# Mutating a minibinder against a YorD domain-containing protein

The starting design was a 72-residue minibinder modelled against a bacteriophage SP-beta YorD domain-containing protein from Paenibacillus.

Target sequence: MSYFCAYDIRDGVGYVYATYHDTESLEGVDGVTVDVLPEPIDNGKDPVLKVNLTDARLYYDYEEPKTADPYTPKVIELEQRITNTELDLAMTQLALTETFEELQVTRQEAADSQLALTELYELMLAGQTGLEAEQTTKGGDEDNG

Starting binder: SPYPKRRLRARLKDGDEVDVEIRRDYRDNILLRIGDRLITLNRFASARRMMDALRFDLDPKSAATVLRAIRQ

Predicted structure:
Amino acid sequence: MSYFCAYDIRDGVGYVYATYHDTESLEGVDGVTVDVLPEPIDNGKDPVLKVNLTDARLYYDYEEPKTADPYTPKVIELEQRITNTELDLAMTQLALTETFEELQVTRQEAADSQLALTELYELMLAGQTGLEAEQTTKGGDEDNG
Amino acid sequence: SPYPKRRLRARLKDGDEVDVEIRRDYRDNILLRIGDRLITLNRFASARRMMDALRFDLDPKSAATVLRAIRQ
Repeated sequence: MSYFCAYDIRDGVGYVYATYHDTESLEGVDGVTVDVLPEPIDNGKDPVLKVNLTDARLYYDYEEPKTADPYTPKVIELEQRITNTELDLAMTQLALTETFEELQVTRQEAADSQLALTELYELMLAGQTGLEAEQTTKGGDEDNG
Repeated sequence: SPYPKRRLRARLKDGDEVDVEIRRDYRDNILLRIGDRLITLNRFASARRMMDALRFDLDPKSAATVLRAIRQ
């Protein structure tokens, strides 16, 4: 079984954000593949899975729990606002994608309609030429009558 | 239970519907099962990176719905 650990690079360090089980790689995604995930030590701190970018080695760094910070309630509130904003951005990107796809369909339909109108115009012109020949024999002055 | 399981229907990119199960482990990471695929999201991951991971398998609407459920 293989684990593919996708990471972000920040300050020369890889921060793992997702681990895909039974996966060798994902196209276009920075990551490392391991057969065995490292186990964090239970020491009362928050383990943070990281990648050493020099040797592609997974390791845990440990951070103090945020709840010990006297500003923690404000930080939690701000994090919720950031998450809500990122969700709103994701929904906006979805709407933009759908609008772009509809625009492409509409462009194709307009092109098809223009071709069809050109063909209809040519057919009407051929029929109108016949009508003009027939109407010429009748004489246009009788239409006032 | 300190690790509740959420289950919802979602649509893959190819249009097929699958179950998505959302759990948190004892370290508060997010465990996802999307059909047959298992994904662990780091609890410190940004919403953008969580969305990127979800959109790898799910259509955009389903990915947004799952991300919203992760926040609950």

The binder's fourth strand and following loop paired backbone to backbone with target Y17, T19 and H21. Its helices lay against the target helix spanning T83 to E98, and binder R43 and R49 formed salt bridges with target D46 and D8, respectively.

Each round mutated the best binder so far, called the parent sequence. Residues belong to the binder unless labelled as the target's. All structures and binding effects are computed estimates that only experiments could confirm.

## Round 1: T40L

The binder carrying T40L was predicted to underperform the parent sequence. Leucine kept the backbone hydrogen bond to target T19 but lost threonine's hydrogen bond to target H21. Its greater bulk may have suited this paired strand poorly.

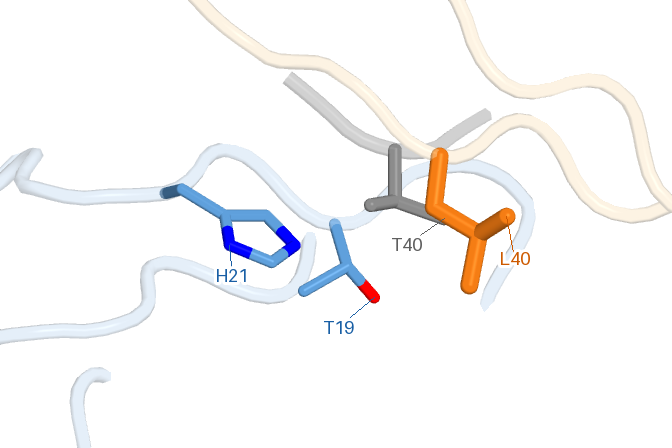
T40L beside target T19 and H21, with the old side chain gray, the new one orange and target residues blue. The close-ups each come from a single predicted structure, whose polar contacts are dashed; the text counts only contacts that most of the models share.

## Round 2: L38E/K61E

With L38E/K61E, the binder was expected to bind much as before, and neither mutation was kept. E38 preserved the pairing and packing with target H21 and added a hydrogen bond, while E61 lost a marginal contact with target E98. New polar bonds often only repay the cost of displacing water.

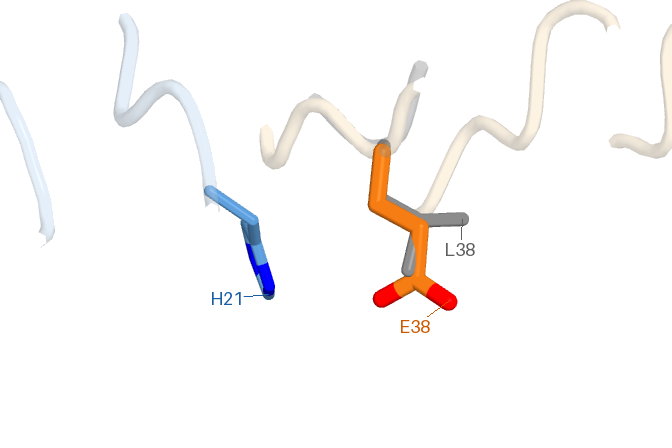
L38E beside target H21.

## Round 3: I39Y

The computed effect of I39Y on binding, judged against the parent sequence, was a reduction. Both residues packed against target Y20, so the contacts offered no explanation. This strand position may prefer a compact, β-branched side chain.

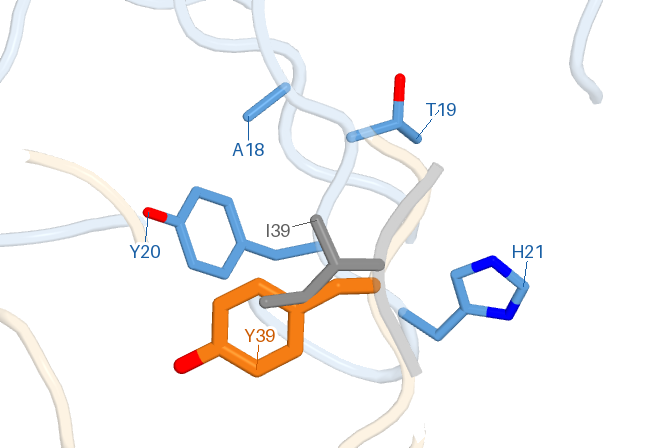
I39Y with target A18, T19, Y20 and H21.

## Round 4: R27W

The R27W variant far outperformed the parent sequence in predicted binding and replaced it. In this loop, arginine had rested against target P40 and P47. Tryptophan kept both contacts and reached target D42, its broad ring probably suiting the nonpolar prolines. Elsewhere, Y26 gained a hydrogen bond to target D42, and F56 met target V29.

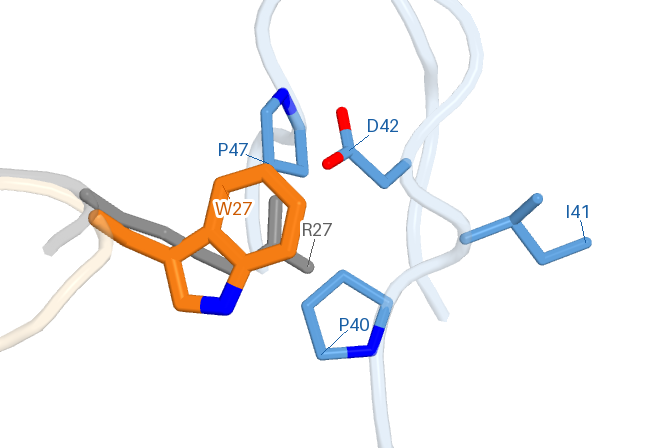
R27W with target P40, I41, D42 and P47.

## Round 5: T40L/L41M

With T40L/L41M, the binder was expected to bind less avidly. L40 again lost the hydrogen bond to target H21, and M41 only grazed target Y17 and A18, where leucine had packed against the latter. F44 gained contact with target K66. Since T40L had been unfavorable alone, methionine's share was unclear.

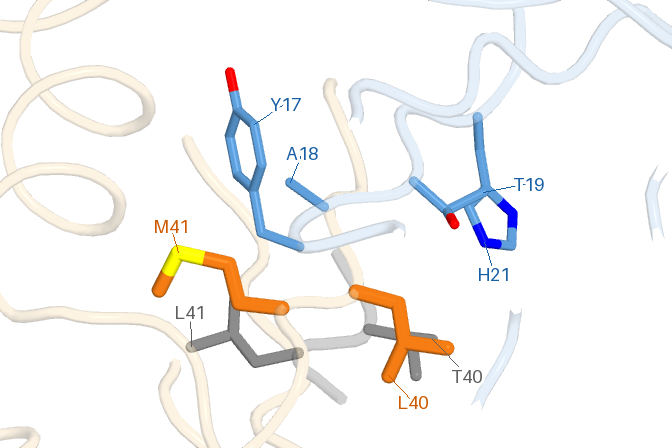
T40L/L41M with target Y17, A18, T19 and H21.

## Round 6: T40V/F44M

The modelled effect of T40V/F44M was neutral, leaving the parent sequence in place. V40 stayed paired with target T19 without bonding to target H21. M44 lost the loop's packing against target D46 and V48, while A64 met target L94. The lost contacts appeared dispensable in this combination.

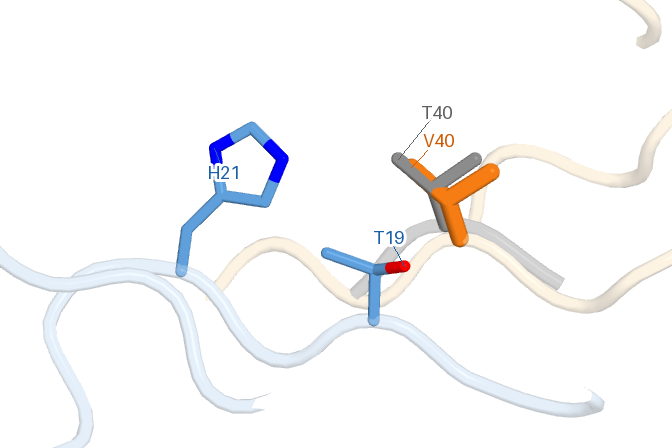
T40V beside target T19 and H21.

## Round 7: I39T

The binder carrying I39T matched the parent sequence in predicted binding and was not retained. Threonine still lay against target Y20; A64 gained contact with target L94, and F56 lost target V29. Threonine is β-branched like isoleucine, suggesting that shape mattered more here than hydrophobicity.

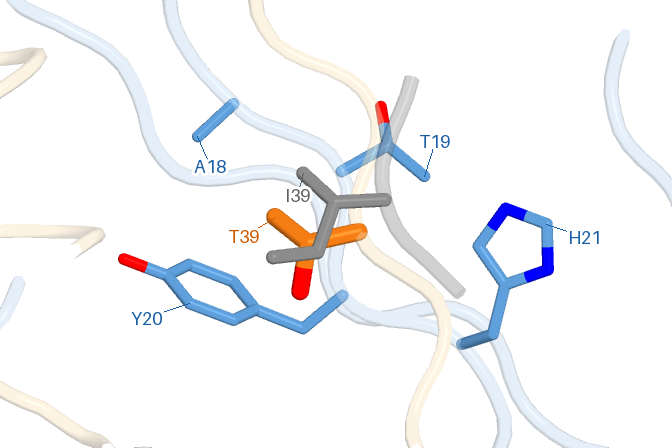
I39T with target A18, T19, Y20 and H21.

## Round 8: T40S/P60S

With T40S/P60S, predicted binding stayed about the same, and the parent sequence stood. S40 kept only the backbone bond to target T19. In the second helix, proline's packing against target L94 and E98 dwindled to a faint contact with the latter. Tolerance of serine and valine at position 40 pointed to size as leucine's problem.

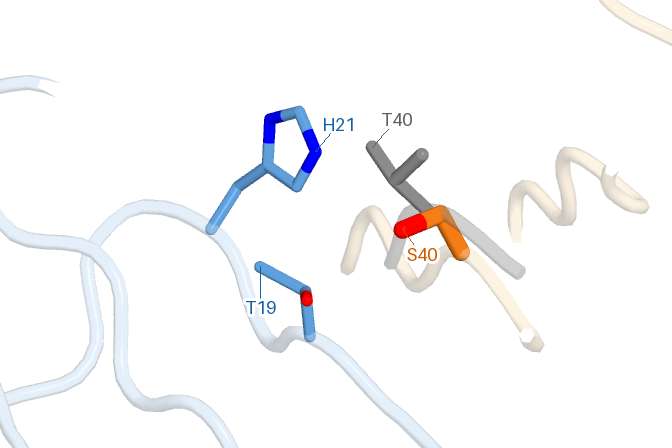
T40S beside target T19 and H21.

## Round 9: A45F/R49Y

The effect of A45F/R49Y was a reduction in computed binding. F45 extended alanine's contact with target Y17 to target Y15 and V16. Y49 kept arginine's packing but replaced the salt bridge to target D8 with a hydrogen bond. Lost charge pairing, crowding at position 45, or both could have been responsible.

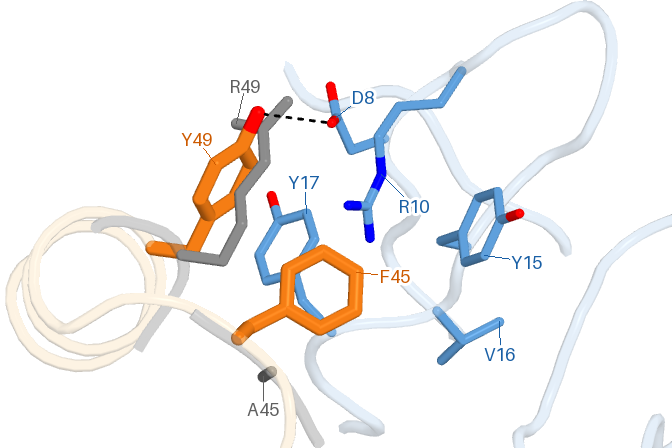
A45F/R49Y with target D8, R10, Y15, V16 and Y17.

## Round 10: W27K/R71Q

The W27K/R71Q variant fell far below the parent sequence in predicted binding. K27 held target P40 but lost target D42 and P47, and Y26 lost its hydrogen bond to target D42. Position 71 merely shifted a glancing contact from target N84 to T83, making tryptophan's removal the likelier cause.

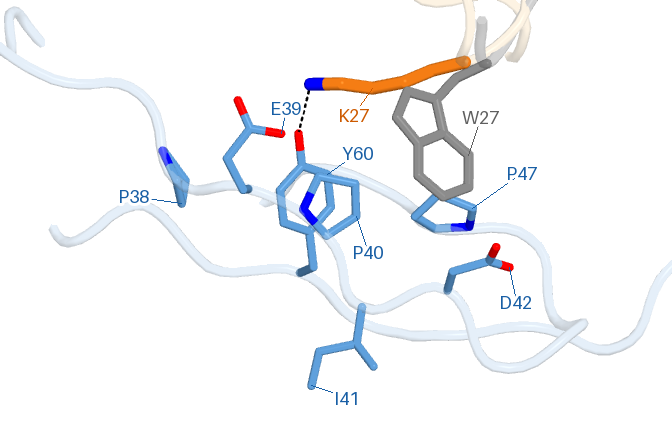
W27K amid target residues including P40, D42 and P47.

## Round 11: N42S/K61R

With N42S/K61R, the binder was expected to bind more avidly, and both mutations joined R27W in the parent sequence. S42 retained asparagine's backbone bond and packing with target Y17. R61 brushed target A95, where lysine had made no lasting contact. These small differences neither explained the gain nor singled out either mutation.

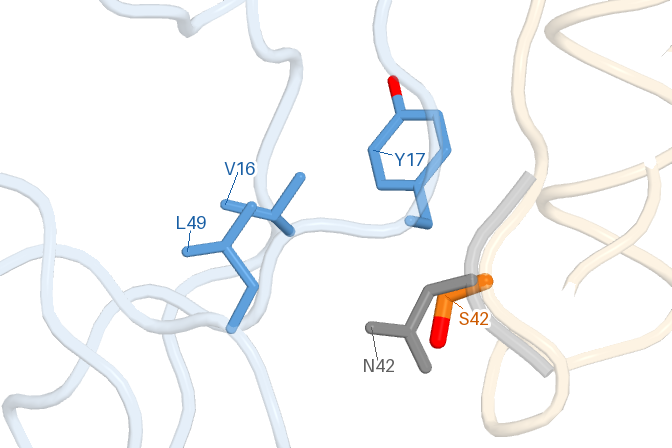
N42S with target V16, Y17 and L49.

## Round 12: A64L/A69V

The computed effect of A64L/A69V was neutral, and the pair was set aside. Neither alanine in the second helix had steadily engaged the target. L64 only skimmed target A95 and V69 remained unengaged, so the added nonpolar surface apparently found little use.

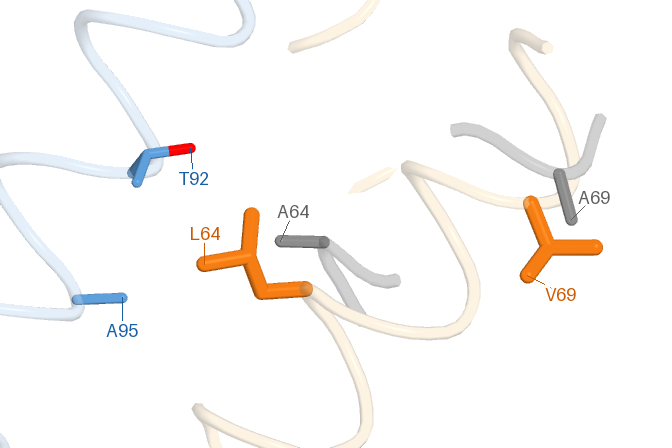
A64L/A69V with target T92 and A95.

## Round 13: A64L/R71L

The binder carrying A64L/R71L was predicted to match the parent sequence and was not kept. This time L64 packed against target M91 and L94. However, L71 traded packing against target N84 for slight contacts with target T83 and L87, and A53 lost its backbone hydrogen bond to target Y20. The changes may have cancelled.

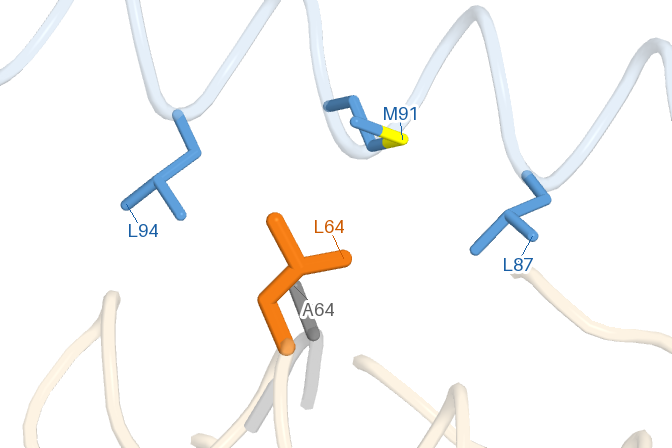
A64L with target L87, M91 and L94.

## Round 14: A45Y/R49I

With A45Y/R49I, the binder was expected to bind far less avidly. Y45 spread over target Y15, V16 and Y17 and bonded to the first one's backbone. I49 kept target Y17 but lost target D8 entirely. New packing of P60 and R71 against target L94 and L87 did not compensate. As in round 9, the lost salt bridge was a plausible cause, inseparable from added bulk at position 45.

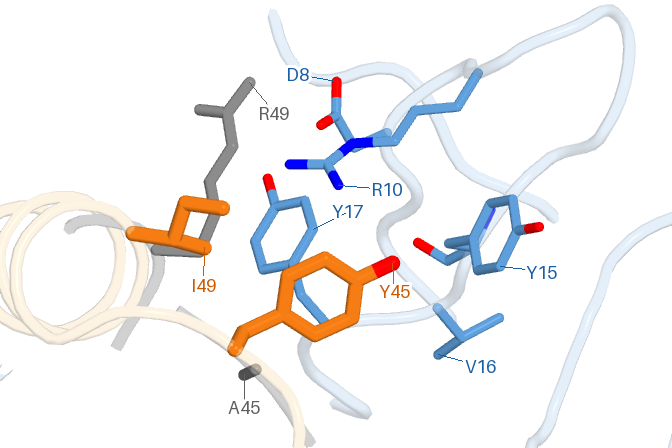
A45Y/R49I with target D8, R10, Y15, V16 and Y17.

## Round 15: R43K/F44Y

The modelled effect of R43K/F44Y was neutral, so the parent sequence remained. K43 preserved the salt bridge to target D46. Y44 still packed against target V48 and now met target D46 through a hydrogen bond. Conserving the charge and the ring probably left this loop working much as before.

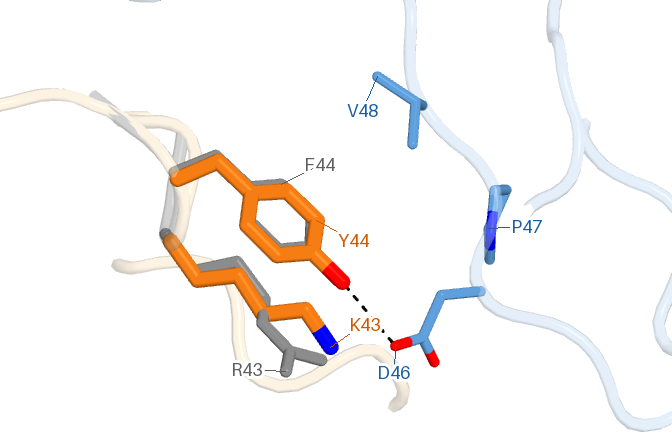
R43K/F44Y with target D46, P47 and V48.

## Round 16: R55G

The R55G variant equalled the parent sequence in predicted binding and was not adopted. Arginine had scarcely reached target L94 from the first helix, so glycine's lack of contact probably cost little. Elsewhere, R37 gained a hydrogen bond to target T23, and M51 met target L94.

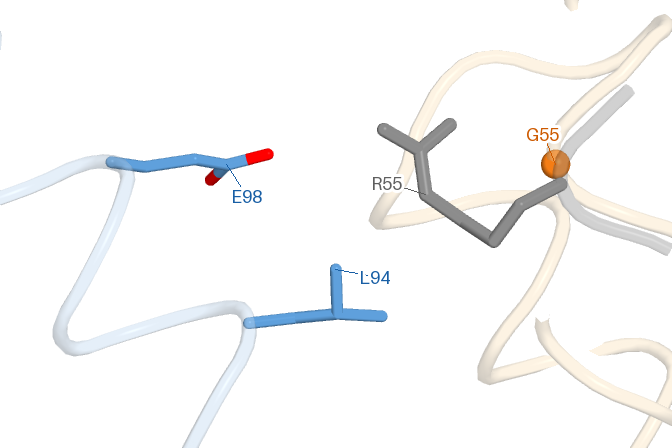
R55G with target L94 and E98.

## Round 17: R61Q/R68P

With R61Q/R68P, the binder was expected to bind as before, and neither mutation was kept. Fringe contacts moved from target A95 and D88 to target T99 and T92. R37 gained a bond to target T23, while A53 lost its bond to target Y20. Proline often disrupts helices but was perhaps tolerated so near the chain's end.

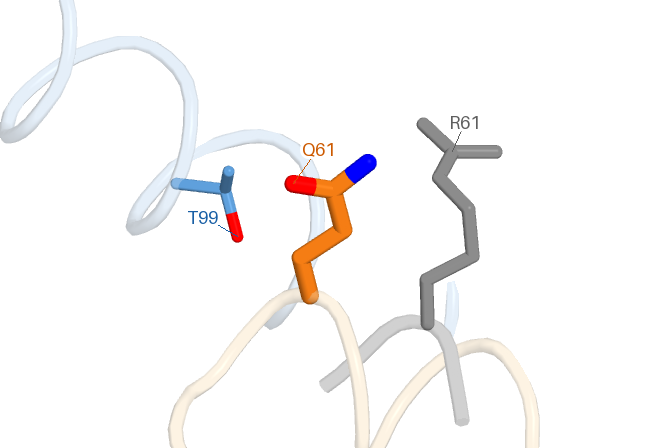
R61Q beside target T99.

## Round 18: D57Y

The computed effect of D57Y was neutral, and it was not carried forward. Unlike aspartate, tyrosine packed against target Y20, but A53 lost its bond to that residue and F56 lost contact with target V29. These losses may have offset the new packing.

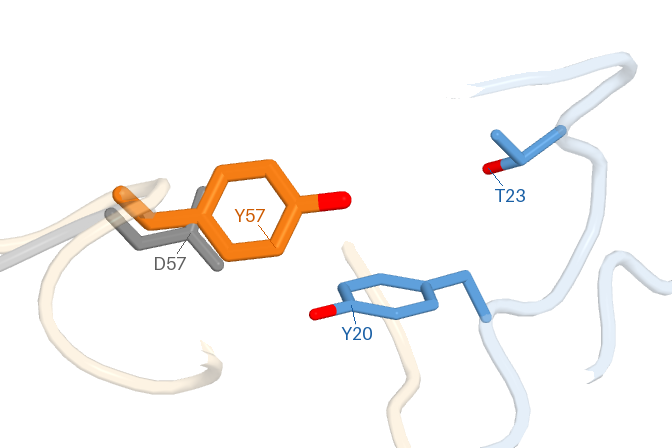
D57Y with target Y20 and T23.

## What the target wants from a binder

The best design carried R27W/N42S/K61R. It was predicted to bind far better than the starting design, with a confidently modelled interface.

Final binder: SPYPKRRLRARLKDGDEVDVEIRRDYWDNILLRIGDRLITLSRFASARRMMDALRFDLDPRSAATVLRAIRQ

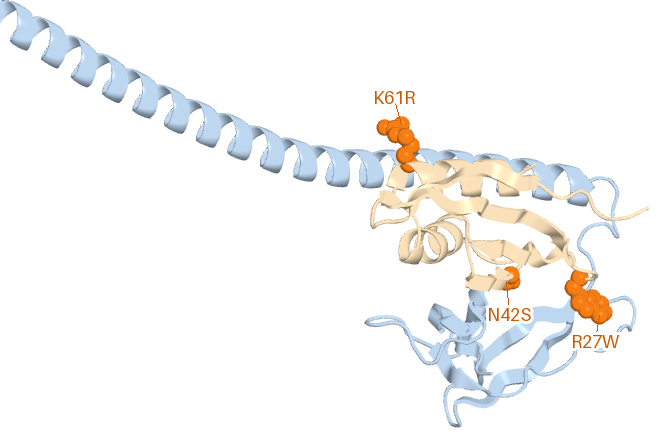
The final complex, with the target pale blue, the binder pale orange and side chains changed by R27W/N42S/K61R as orange spheres.

The predictions most clearly favored tryptophan over arginine or lysine at position 27, against target P40, D42 and P47. They also favored S42 and R61, though these were introduced only as a pair. Along the stretch paired with target Y17 to H21, they preferred compact side chains: isoleucine or threonine at 39, and threonine, valine or serine at 40.

The favored interface also kept a positive charge at 43 for target D46, and a small A45 together with R49 for target Y17 and D8. Extra hydrophobic bulk at 57, 64 or 69 brought no predicted benefit in the variants tried. The predictions argued against tyrosine at 39, leucine at 40, and combining an aromatic residue at 45 with the loss of R49.